The target was the small ribosomal subunit protein uS8 from Nitrosopumilus maritimus.

Target sequence: MPATNILANLFVTLYNNETRRKGECTILPTSKLGIEVLKTLQKDGYIGEFEHIDDKRGGKFKIKLLAKITKCGAISPRFKVKTDEFNNWEQQYLPAYDRGMLLVTTNQGVMSHHEATQKGIGGFLIGYVY

Starting antibody Fv: VH: EVQLVQSGAEVKKPGSSVKVSCKASGGTFSDYAMSWVRQAPGQGLEWMGGIIPFDGYTNYAQKFQGRVTITADESTSTAYMELSSLRSEDTAVYYCARIDLKKRSFDSWGQGTLVTVSS VL: NFMLTQPHSVSESPGKTVTISCTRSSGNIKNGYVYWYQQRPGSAPTTVIYRYSNRPSGVPDRFSGSIDSSSNSASLTISGLKTEDEADYYCQSFDRGIREYVFGGGTKLTVL

The predicted pose of the binder on its target:
């Protein structure tokens, strides 16, 4: 499965389970990129603890949901973004400058656009959450 | 056209709390970010924090973290700002302001509420 | 964390042009859109420029905004000054690093 399809599945599953007010959800298959996205979501408090379960087939995530996600999704195509270009993308995907985050894959890993700005690095947009 | 009407002026003693209301009319309340901005006499504008009513998300300036609480009541289309542990330097006009969805500017402002903190 | 620094006051005669600067102390001026607000005495602010250089409906075209990356600043220019332009002017941006809206210190414009 292409990485873009894996991310789209991850975000759709998170969104659907949050909308149904579930306390947890399971996402499969896993990926290195998926782990980095979940760590970023956890760091900013959108999800709780998650567990990577090796089931010998591609693995799965068990994720504690916190009812903190109003909406999330993958961004396709993965637009290249410089540090001075986040304003436009914030306006397109987020409801306010101080609400939510864009997920950016960079040469230092996946991070929020807030952290990317602090570090002065650009990358590619892969998703959003708020 | 959105109009924001705030509660009246208040005189408070140091150490007490104040709660200012901001009632919105003429539009959708829950979709718009609402901020509180204060202005001490003869001084500039200072952002304190805000709320997005549709999910209750709040964000506070670090300077006010721990002293400010912002809430919203969708049924009355009213936002509230409570500032605790008041000091004389908290004497200011407190504005509520609504952020435009597309421009992202503070485009609708309440009339302001003077809070005077004195012994 | 960054600050937006404005001159404390400017003055100019009716019919002339004034420029009010807004200098960002750290990070690139392009990292956050700059907005400009006019505040007349006793009144709440009103928007005169959004997203660096755009005018809201009802704001005269003698108000203009610009940025200069080399000085890391934004500017509000008011041409054909009128006495009703006498007001305090604030620039504002968003600090993505701390998730805060940041106002400049304000500039008092006096029109003779």
């Amino acid at each position: 499965m292409p990485a873009t399809n894996i991310l789209a599945n991850l975000f759709v599953t998170l969104y659907n389970n949050e909308t149904r007010r579930k306390g947890e959800c399971t996402i499969l298959p896993t990926s290195k990129l998926g782990i980095e996205v979940l760590k970023t979501l956890q760091k900013d408090g959108y999800i709780g603890e998650f567990e990577h379960i090796d089931d010998k087939r591609g693995g799965k995530f068990k994720i504690k949901l916190l009812a903190k996600i109003t909406k999330c999704g993958a961004i396709s195509p993965r637009f290249k973004v410089k540090t001075d270009e986040f304003n436009n993308w914030e306006q397109q995907y987020l409801p306010a400058y101080d609400r939510g985050m864009l997920l950016v894959t960079t040469n230092q890993g996946v991070m929020s656009h807030h952290e990317a700005t602090q570090k002065g690095i650009g990358g590619f947009l892969i998703g959003y959450v708020y | 056209e959105v109009q924001l009407v705030q509660s009246g002026a208040e005189v408070k003693k140091p150490g007490s709390s104040v709660k200012v209301s901001c009632k919105a009319s003429g539009g959708t309340f829950s979709d718009y970010a609402m901020s509180w901005v204060r202005q001490a006499p003869g001084q500039g504008l200072e952002w304190m924090g805000g709320i997005i009513p549709f999910d209750g998300y709040t964000n506070y300036a670090q300077k006010f973290q721990g002293r400010v609480t912002i809430t919203a009541d969708e049924s009355t289309s009213t936002a509230y700002m409570e500032l605790s542990s008041l000091r004389s330097e908290d004497t200011a006009v407190y504005y509520c302001a609504r952020i435009d969805l597309k421009k992202r500017s503070f485009d609708s402002w309440g009339q302001g509420t003077l809070v005077t903190v004195s012994s | 964390n960054f600050m937006l620094t404005q001159p404390h006051s400017v003055s100019e005669s009716p019919g002339k042009t004034v420029t009010i600067s807004c200098t960002r102390s750290s990070g690139n001026i392009k990292n956050g859109y700059v907005y400009w607000y006019q505040q007349r005495p006793g009144s709440a602010p009103t928007t005169v420029i959004y997203r660096y250089s755009n005018r809201p409906s009802g704001v005269p075209d003698r108000f203009s905004g610009s940025i200069d990356s080399s000085s890391n600043s934004a500017s509000l220019t008011i041409s054909g000054l009128k006495t009703e332009d006498e007001a305090d002017y604030y620039c504002q941006s968003f600090d993505r690093g701390i998730r805060e809206y940041v106002f400049g210190g304000g500039t008092k414009l006096t029109v003779l």

The site centered on the Leu94–Arg99 loop and nearby helices bearing Asn87, Gln91, His114 and Thr117. Target residues carry no prefix, while H: and L: mark the binder's heavy and light chains, each numbered sequentially. All structures and changes in binding were predicted, and none was measured. Each mutant was made from the incumbent, the best design so far, and compared with it.

## Mutant 1

H:Lys102Asn replaced a CDR-H3 lysine that grazed Gln91. It was computed to be favorable and became the incumbent. Asparagine was just as peripheral, so the contacts did not explain the gain.

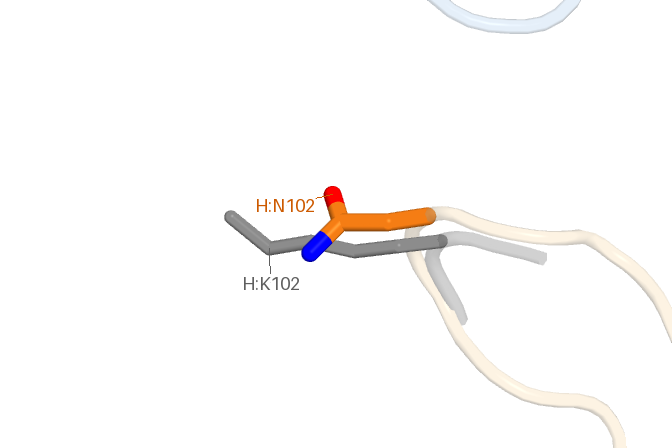
H:Lys102Asn, old side chain gray and new orange, with no target residue (otherwise blue) near enough to draw. Only one of the repeated predictions is pictured each time, with dashes for its possible hydrogen bonds; the text follows the consensus of the predictions, so the two can differ.

## Mutant 2

H:Tyr57Ala + H:Arg104Leu + L:Arg99Lys changed a tyrosine hydrogen-bonded to the Asp98 backbone, an arginine bonded to the backbones of Gln91, Leu94 and Pro95, and an arginine against His114. The set was computed to be strongly unfavorable. No reliable pose emerged, possibly because several anchors went at once.

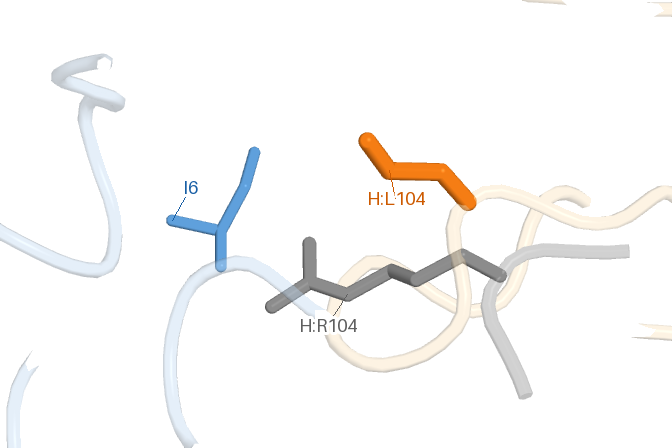
H:Arg104Leu near Ile6, with the old binder overlaid on the new pose.

## Mutant 3

L:Asn31Ser + L:Gly32Ala altered two CDR-L1 residues that brushed Asn87, the first also skimming Thr83, Asp84 and Thr117. The pair was computed to be unfavorable. Both positions stayed marginal, and L:Arg96 lost its hydrogen bond to Thr117, which may have outweighed gains elsewhere.

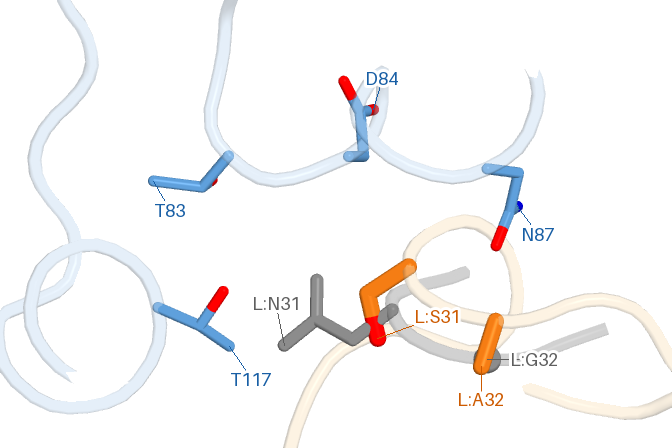
L:Asn31Ser + L:Gly32Ala beside Thr83, Asp84, Asn87 and Thr117.

## Mutant 4

Before H:Ala33Lys + H:Ile52Phe + L:Arg96His, the alanine scarcely reached Ala96 and the isoleucine lay against Pro95 and Arg99. The arginine paired with Glu90 and contacted His113, His114 and Thr117. Computed to be favorable, the triple became the incumbent.

H:Lys33 formed a salt bridge with Asp98, H:Phe52 extended the packing to Ala96, and L:His96 hydrogen-bonded to His114. Better charge pairing and fuller coverage of the loop plausibly helped, though no mutation was isolated here.

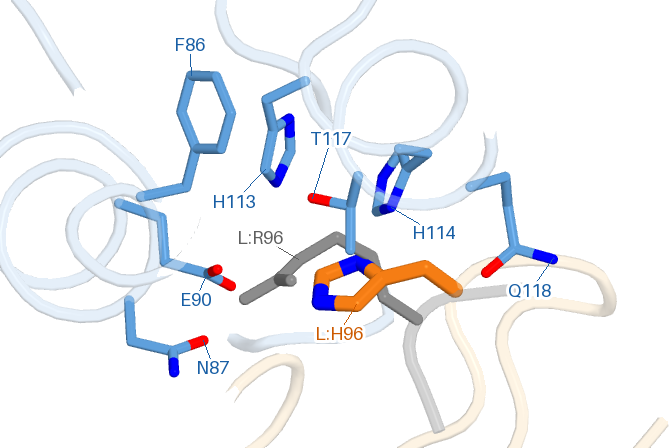
L:Arg96His among Glu90, His113, His114, Thr117 and Gln118.

## Mutant 5

H:Lys103Tyr replaced a lysine with no lasting target contact. The change was computed to be neutral and was dropped. Tyrosine only grazed Gln91, probably too little to matter.

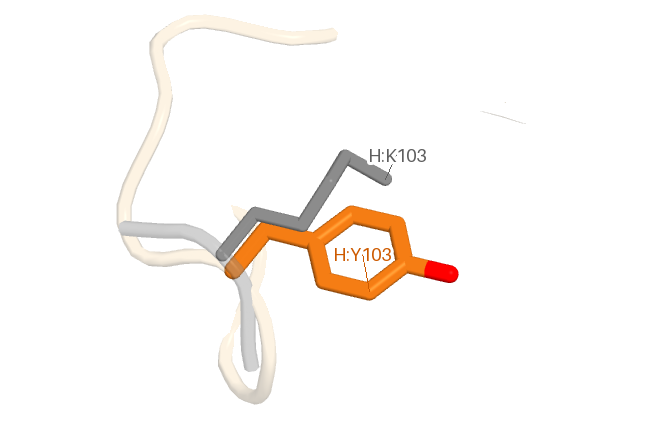
H:Lys103Tyr, with no target residue close enough to draw.

## Mutant 6

H:Phe52Tyr + L:Ser53Lys changed the ring covering Pro95, Ala96 and Arg99, plus a serine off the interface. This was computed to be unfavorable. Tyrosine lost Ala96, and lysine made no stable contact. A hydroxyl may suit that nonpolar patch poorly, although the lysine could also have contributed.

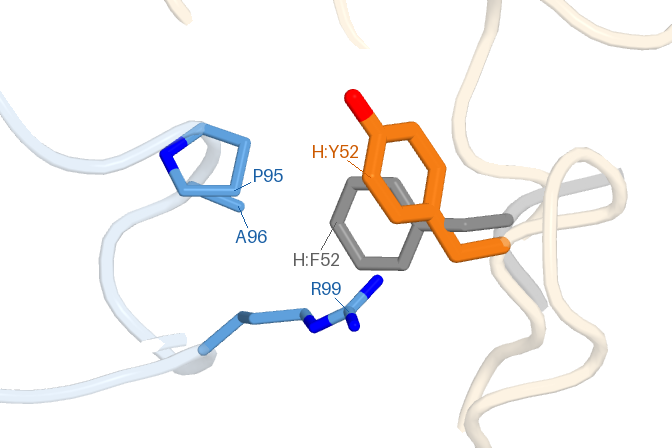
H:Phe52Tyr with Pro95, Ala96 and Arg99.

## Mutant 7

H:Leu101Ile + H:Lys103Tyr exchanged a leucine that brushed Gln91 and the uninvolved lysine. The effect was computed to be neutral, and the incumbent stayed. Neither new residue engaged the target steadily, which likely explained the tolerance.

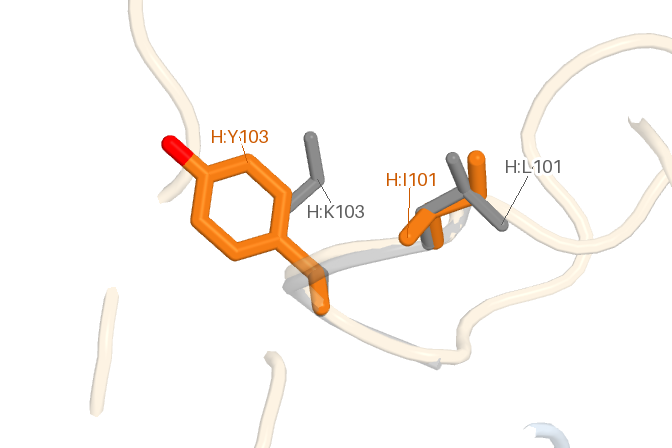
H:Leu101Ile + H:Lys103Tyr, with no target residue in drawing range.

## Mutant 8

H:Arg104Trp + L:Phe94Met removed an arginine bonded to the Gln91 and Leu94 backbones and a ring resting on Tyr97 and Asp98. Together they were computed to be strongly unfavorable. Tryptophan lay against Glu90, Gln91, Ala96 and Tyr97 without those bonds, while methionine kept Tyr97 but lost Asp98. Bulk apparently could not replace arginine's hydrogen-bond donors, though either mutation may have been costly.

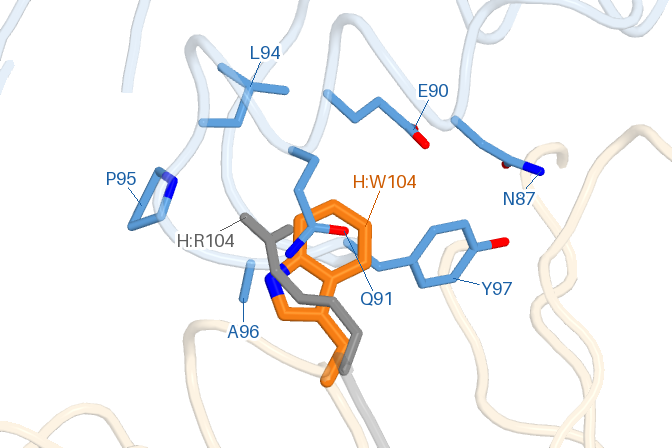
H:Arg104Trp amid Glu90, Gln91, Leu94, Ala96 and Tyr97.

## Mutant 9

L:Arg99Lys swapped the arginine that paired with Asp44 and leaned on His114. The swap was computed to be unfavorable. Lysine retained both contacts, leaving the cause unclear; perhaps the flat guanidinium group fitted the histidine better.

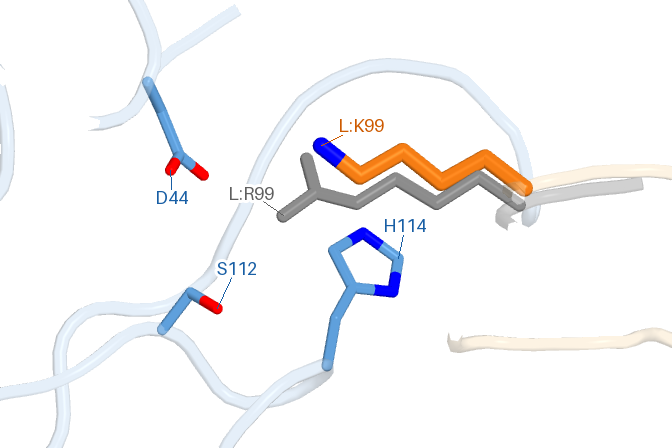
L:Arg99Lys with Asp44, Ser112 and His114.

## Mutant 10

L:Gly97Gln added a side chain where glycine skimmed Gln118. It was computed to be neutral and was not kept. Glutamine settled against Gln118, a gain possibly offset by the lost hydrogen bond between L:Tyr33 and Asn88.

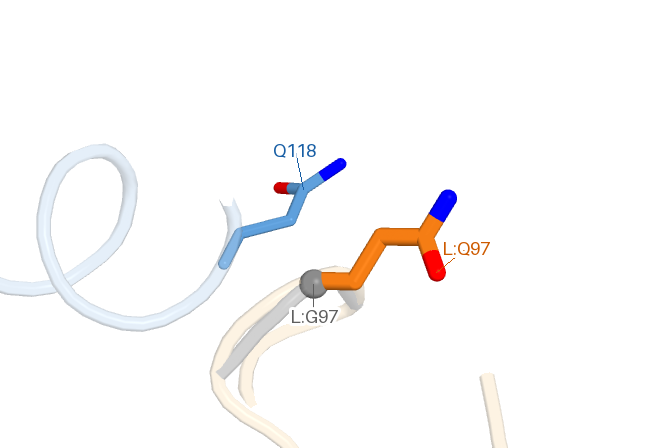
L:Gly97Gln beside Gln118.

## Mutant 11

H:Lys33Thr + L:Arg99Ser replaced the salt-bridge partners of Asp98 and Asp44. The double mutant was computed to be strongly unfavorable. It could not be placed reliably on the target, suggesting that one or both charge pairs helped anchor the binder.

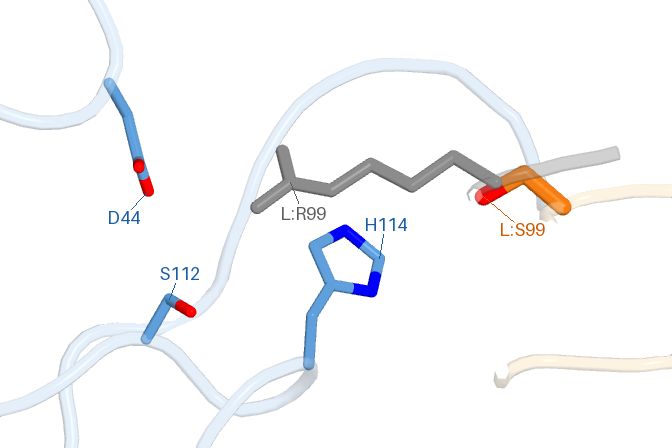
L:Arg99Ser with Asp44, Ser112 and His114.

## Mutant 12

L:Asn31Tyr enlarged a residue resting on Thr117. The result was computed to be neutral, leaving the incumbent in place. Tyrosine reached Thr83 as well, but extra packing there seemed to add little.

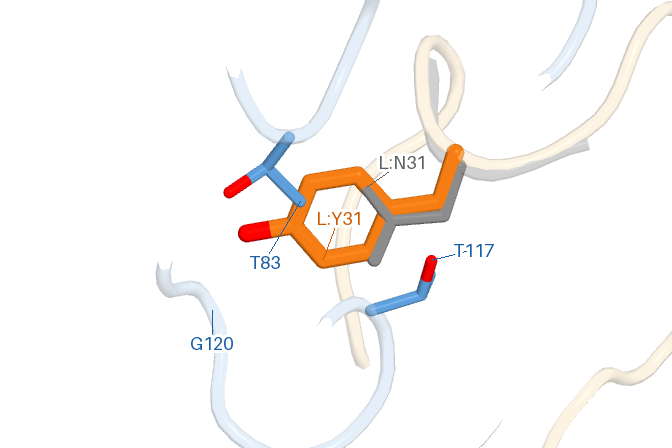
L:Asn31Tyr near Thr83, Thr117 and Gly120.

## Mutant 13

H:Asn102Lys restored the starting residue where the asparagine's backbone now hydrogen-bonded to Gln91. The reversion was computed to be slightly unfavorable. Lysine merely brushed Gln91. In line with mutant 1, asparagine may have supported a better loop shape.

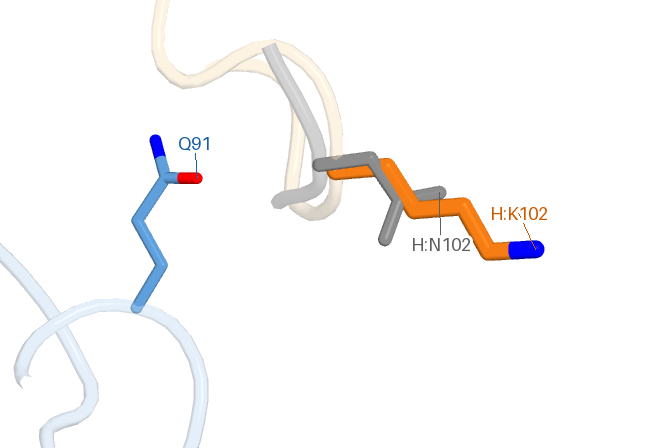
H:Asn102Lys beside Gln91.

## Mutant 14

L:Tyr101Lys replaced a tyrosine that touched Tyr97 and hydrogen-bonded to Asp98. Computed to be neutral, it was not adopted. Lysine kept Tyr97 and formed a salt bridge with Asp98, while H:Asn59 lost its bond to that aspartate, apparently an even trade.

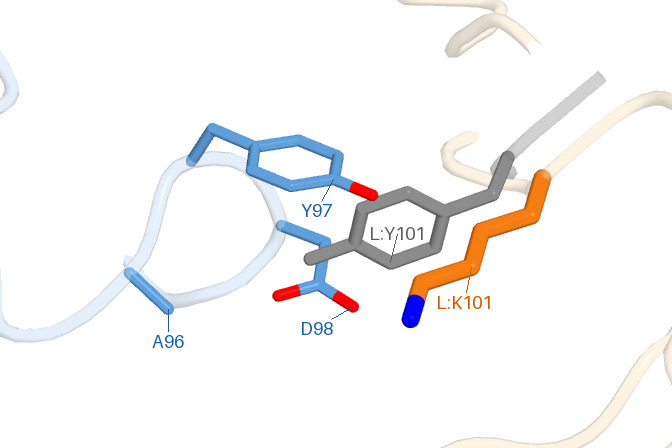
L:Tyr101Lys with Ala96, Tyr97 and Asp98.

## Mutant 15

H:Phe54Ser + H:Leu101Ile changed a phenylalanine by then lacking steady contact and the leucine grazing Gln91. The pair was computed to be slightly favorable and became the incumbent. Neither replacement held a target contact, so the small gain went unexplained.

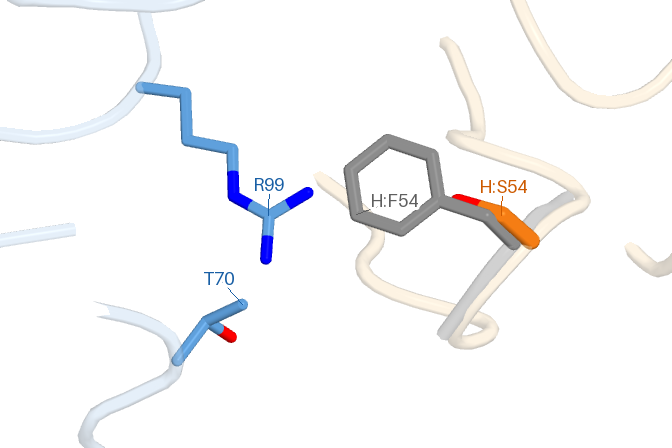
H:Phe54Ser near Thr70 and Arg99.

## Mutant 16

H:Phe52Tyr + H:Tyr57Glu altered two rings against the target's Arg99, the first also covering Pro95 and Ala96. The combination was computed to be strongly unfavorable. Glutamate gained a salt bridge with Arg99, but H:Tyr52 lost Pro95 and Ala96, and hydrogen bonds to Thr70, Asp98 and Gln91 disappeared elsewhere. The new charge pair probably could not repay that disruption.

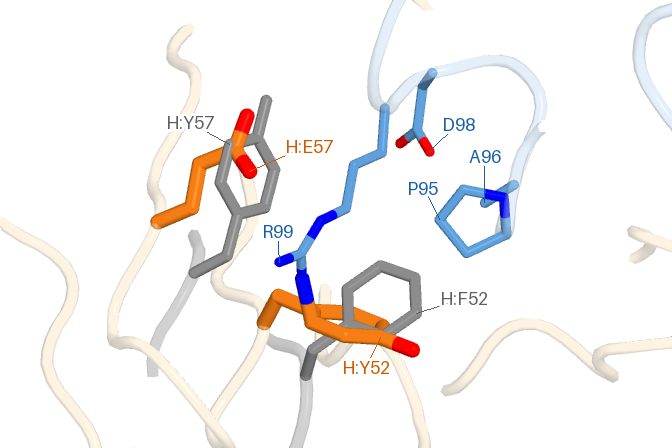
H:Phe52Tyr + H:Tyr57Glu with Pro95, Ala96, Asp98 and Arg99.

## Mutant 17

L:Asn31Thr + L:His96Arg changed two residues lying on Thr117, the histidine also bonding to His114. This mutant was computed to be unfavorable. Threonine contacted Asp84 and Asn87, while arginine regained the Glu90 salt bridge but lacked the His114 hydrogen bond. Together with mutant 4, this hinted that histidine fitted better, although it was never tested alone.

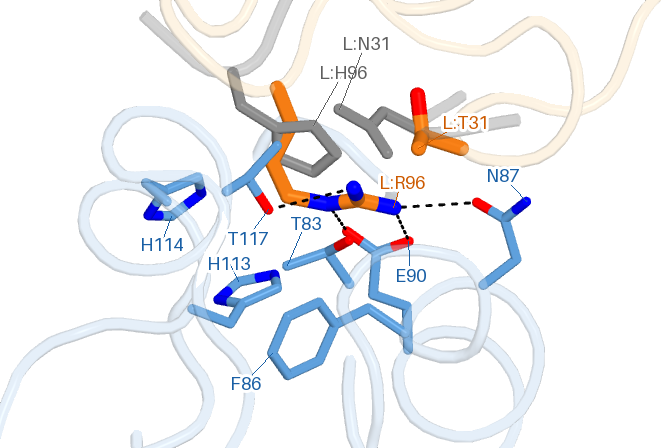
L:Asn31Thr + L:His96Arg among Asn87, Glu90, His114 and Thr117.

## Mutant 18

L:Lys30Gly + L:Arg99Lys replaced a lysine contacting Asp84 and Asn87 and the arginine at Asp44 and His114. The outcome was computed to be slightly unfavorable. Glycine hardly reached the target, while L:Lys99 kept both partners. Given mutant 9, losing the arginine could have accounted for the decline.

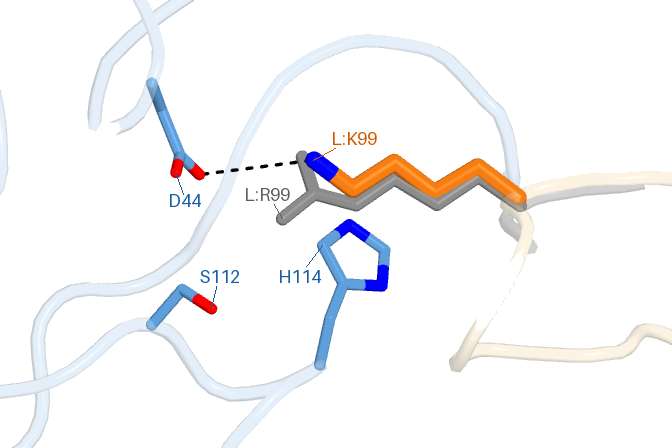
L:Arg99Lys beside Asp44, Ser112 and His114.

## Final design

The best design was mutant 15, carrying H:Ala33Lys + H:Ile52Phe + H:Phe54Ser + H:Leu101Ile + H:Lys102Asn + L:Arg96His. It was computed to be strongly favorable relative to the start, with a confidently predicted interface.

Final sequence: VH: EVQLVQSGAEVKKPGSSVKVSCKASGGTFSDYKMSWVRQAPGQGLEWMGGIFPSDGYTNYAQKFQGRVTITADESTSTAYMELSSLRSEDTAVYYCARIDINKRSFDSWGQGTLVTVSS VL: NFMLTQPHSVSESPGKTVTISCTRSSGNIKNGYVYWYQQRPGSAPTTVIYRYSNRPSGVPDRFSGSIDSSSNSASLTISGLKTEDEADYYCQSFDHGIREYVFGGGTKLTVL

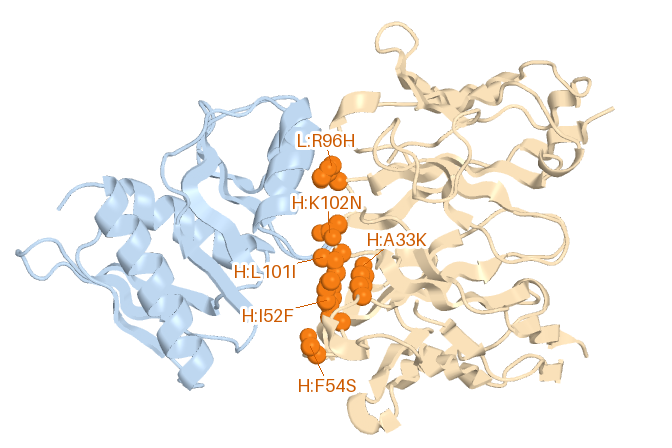
The final complex, target pale blue and binder pale orange, with side chains changed from the start as orange spheres.

## What the target wanted

Around the central loop, the predictions favored H:Arg104 donating hydrogen bonds to the target backbone, a positive H:Lys33 opposite Asp98, and a nonpolar H:Phe52 ring over Pro95 and Ala96. Aromatic L:Tyr35, L:Phe94 and L:Tyr101 surrounded Tyr97, with lysine tolerated at L:101, and H:Tyr57 lay against Arg99. Near His114, they favored L:His96 and L:Arg99, the latter also pairing with Asp44. Single mutations supported only the preferences for L:Arg99 and the small, neutral H:Asn102; the rest came from combined mutations or modelled contacts.

The predictions argued against lysine at L:99 and against combinations that removed H:Arg104 or H:Tyr57, put tyrosine at H:52, or stripped both aspartate salt bridges. Larger side chains at L:31, L:97 and H:103 brought no computed benefit.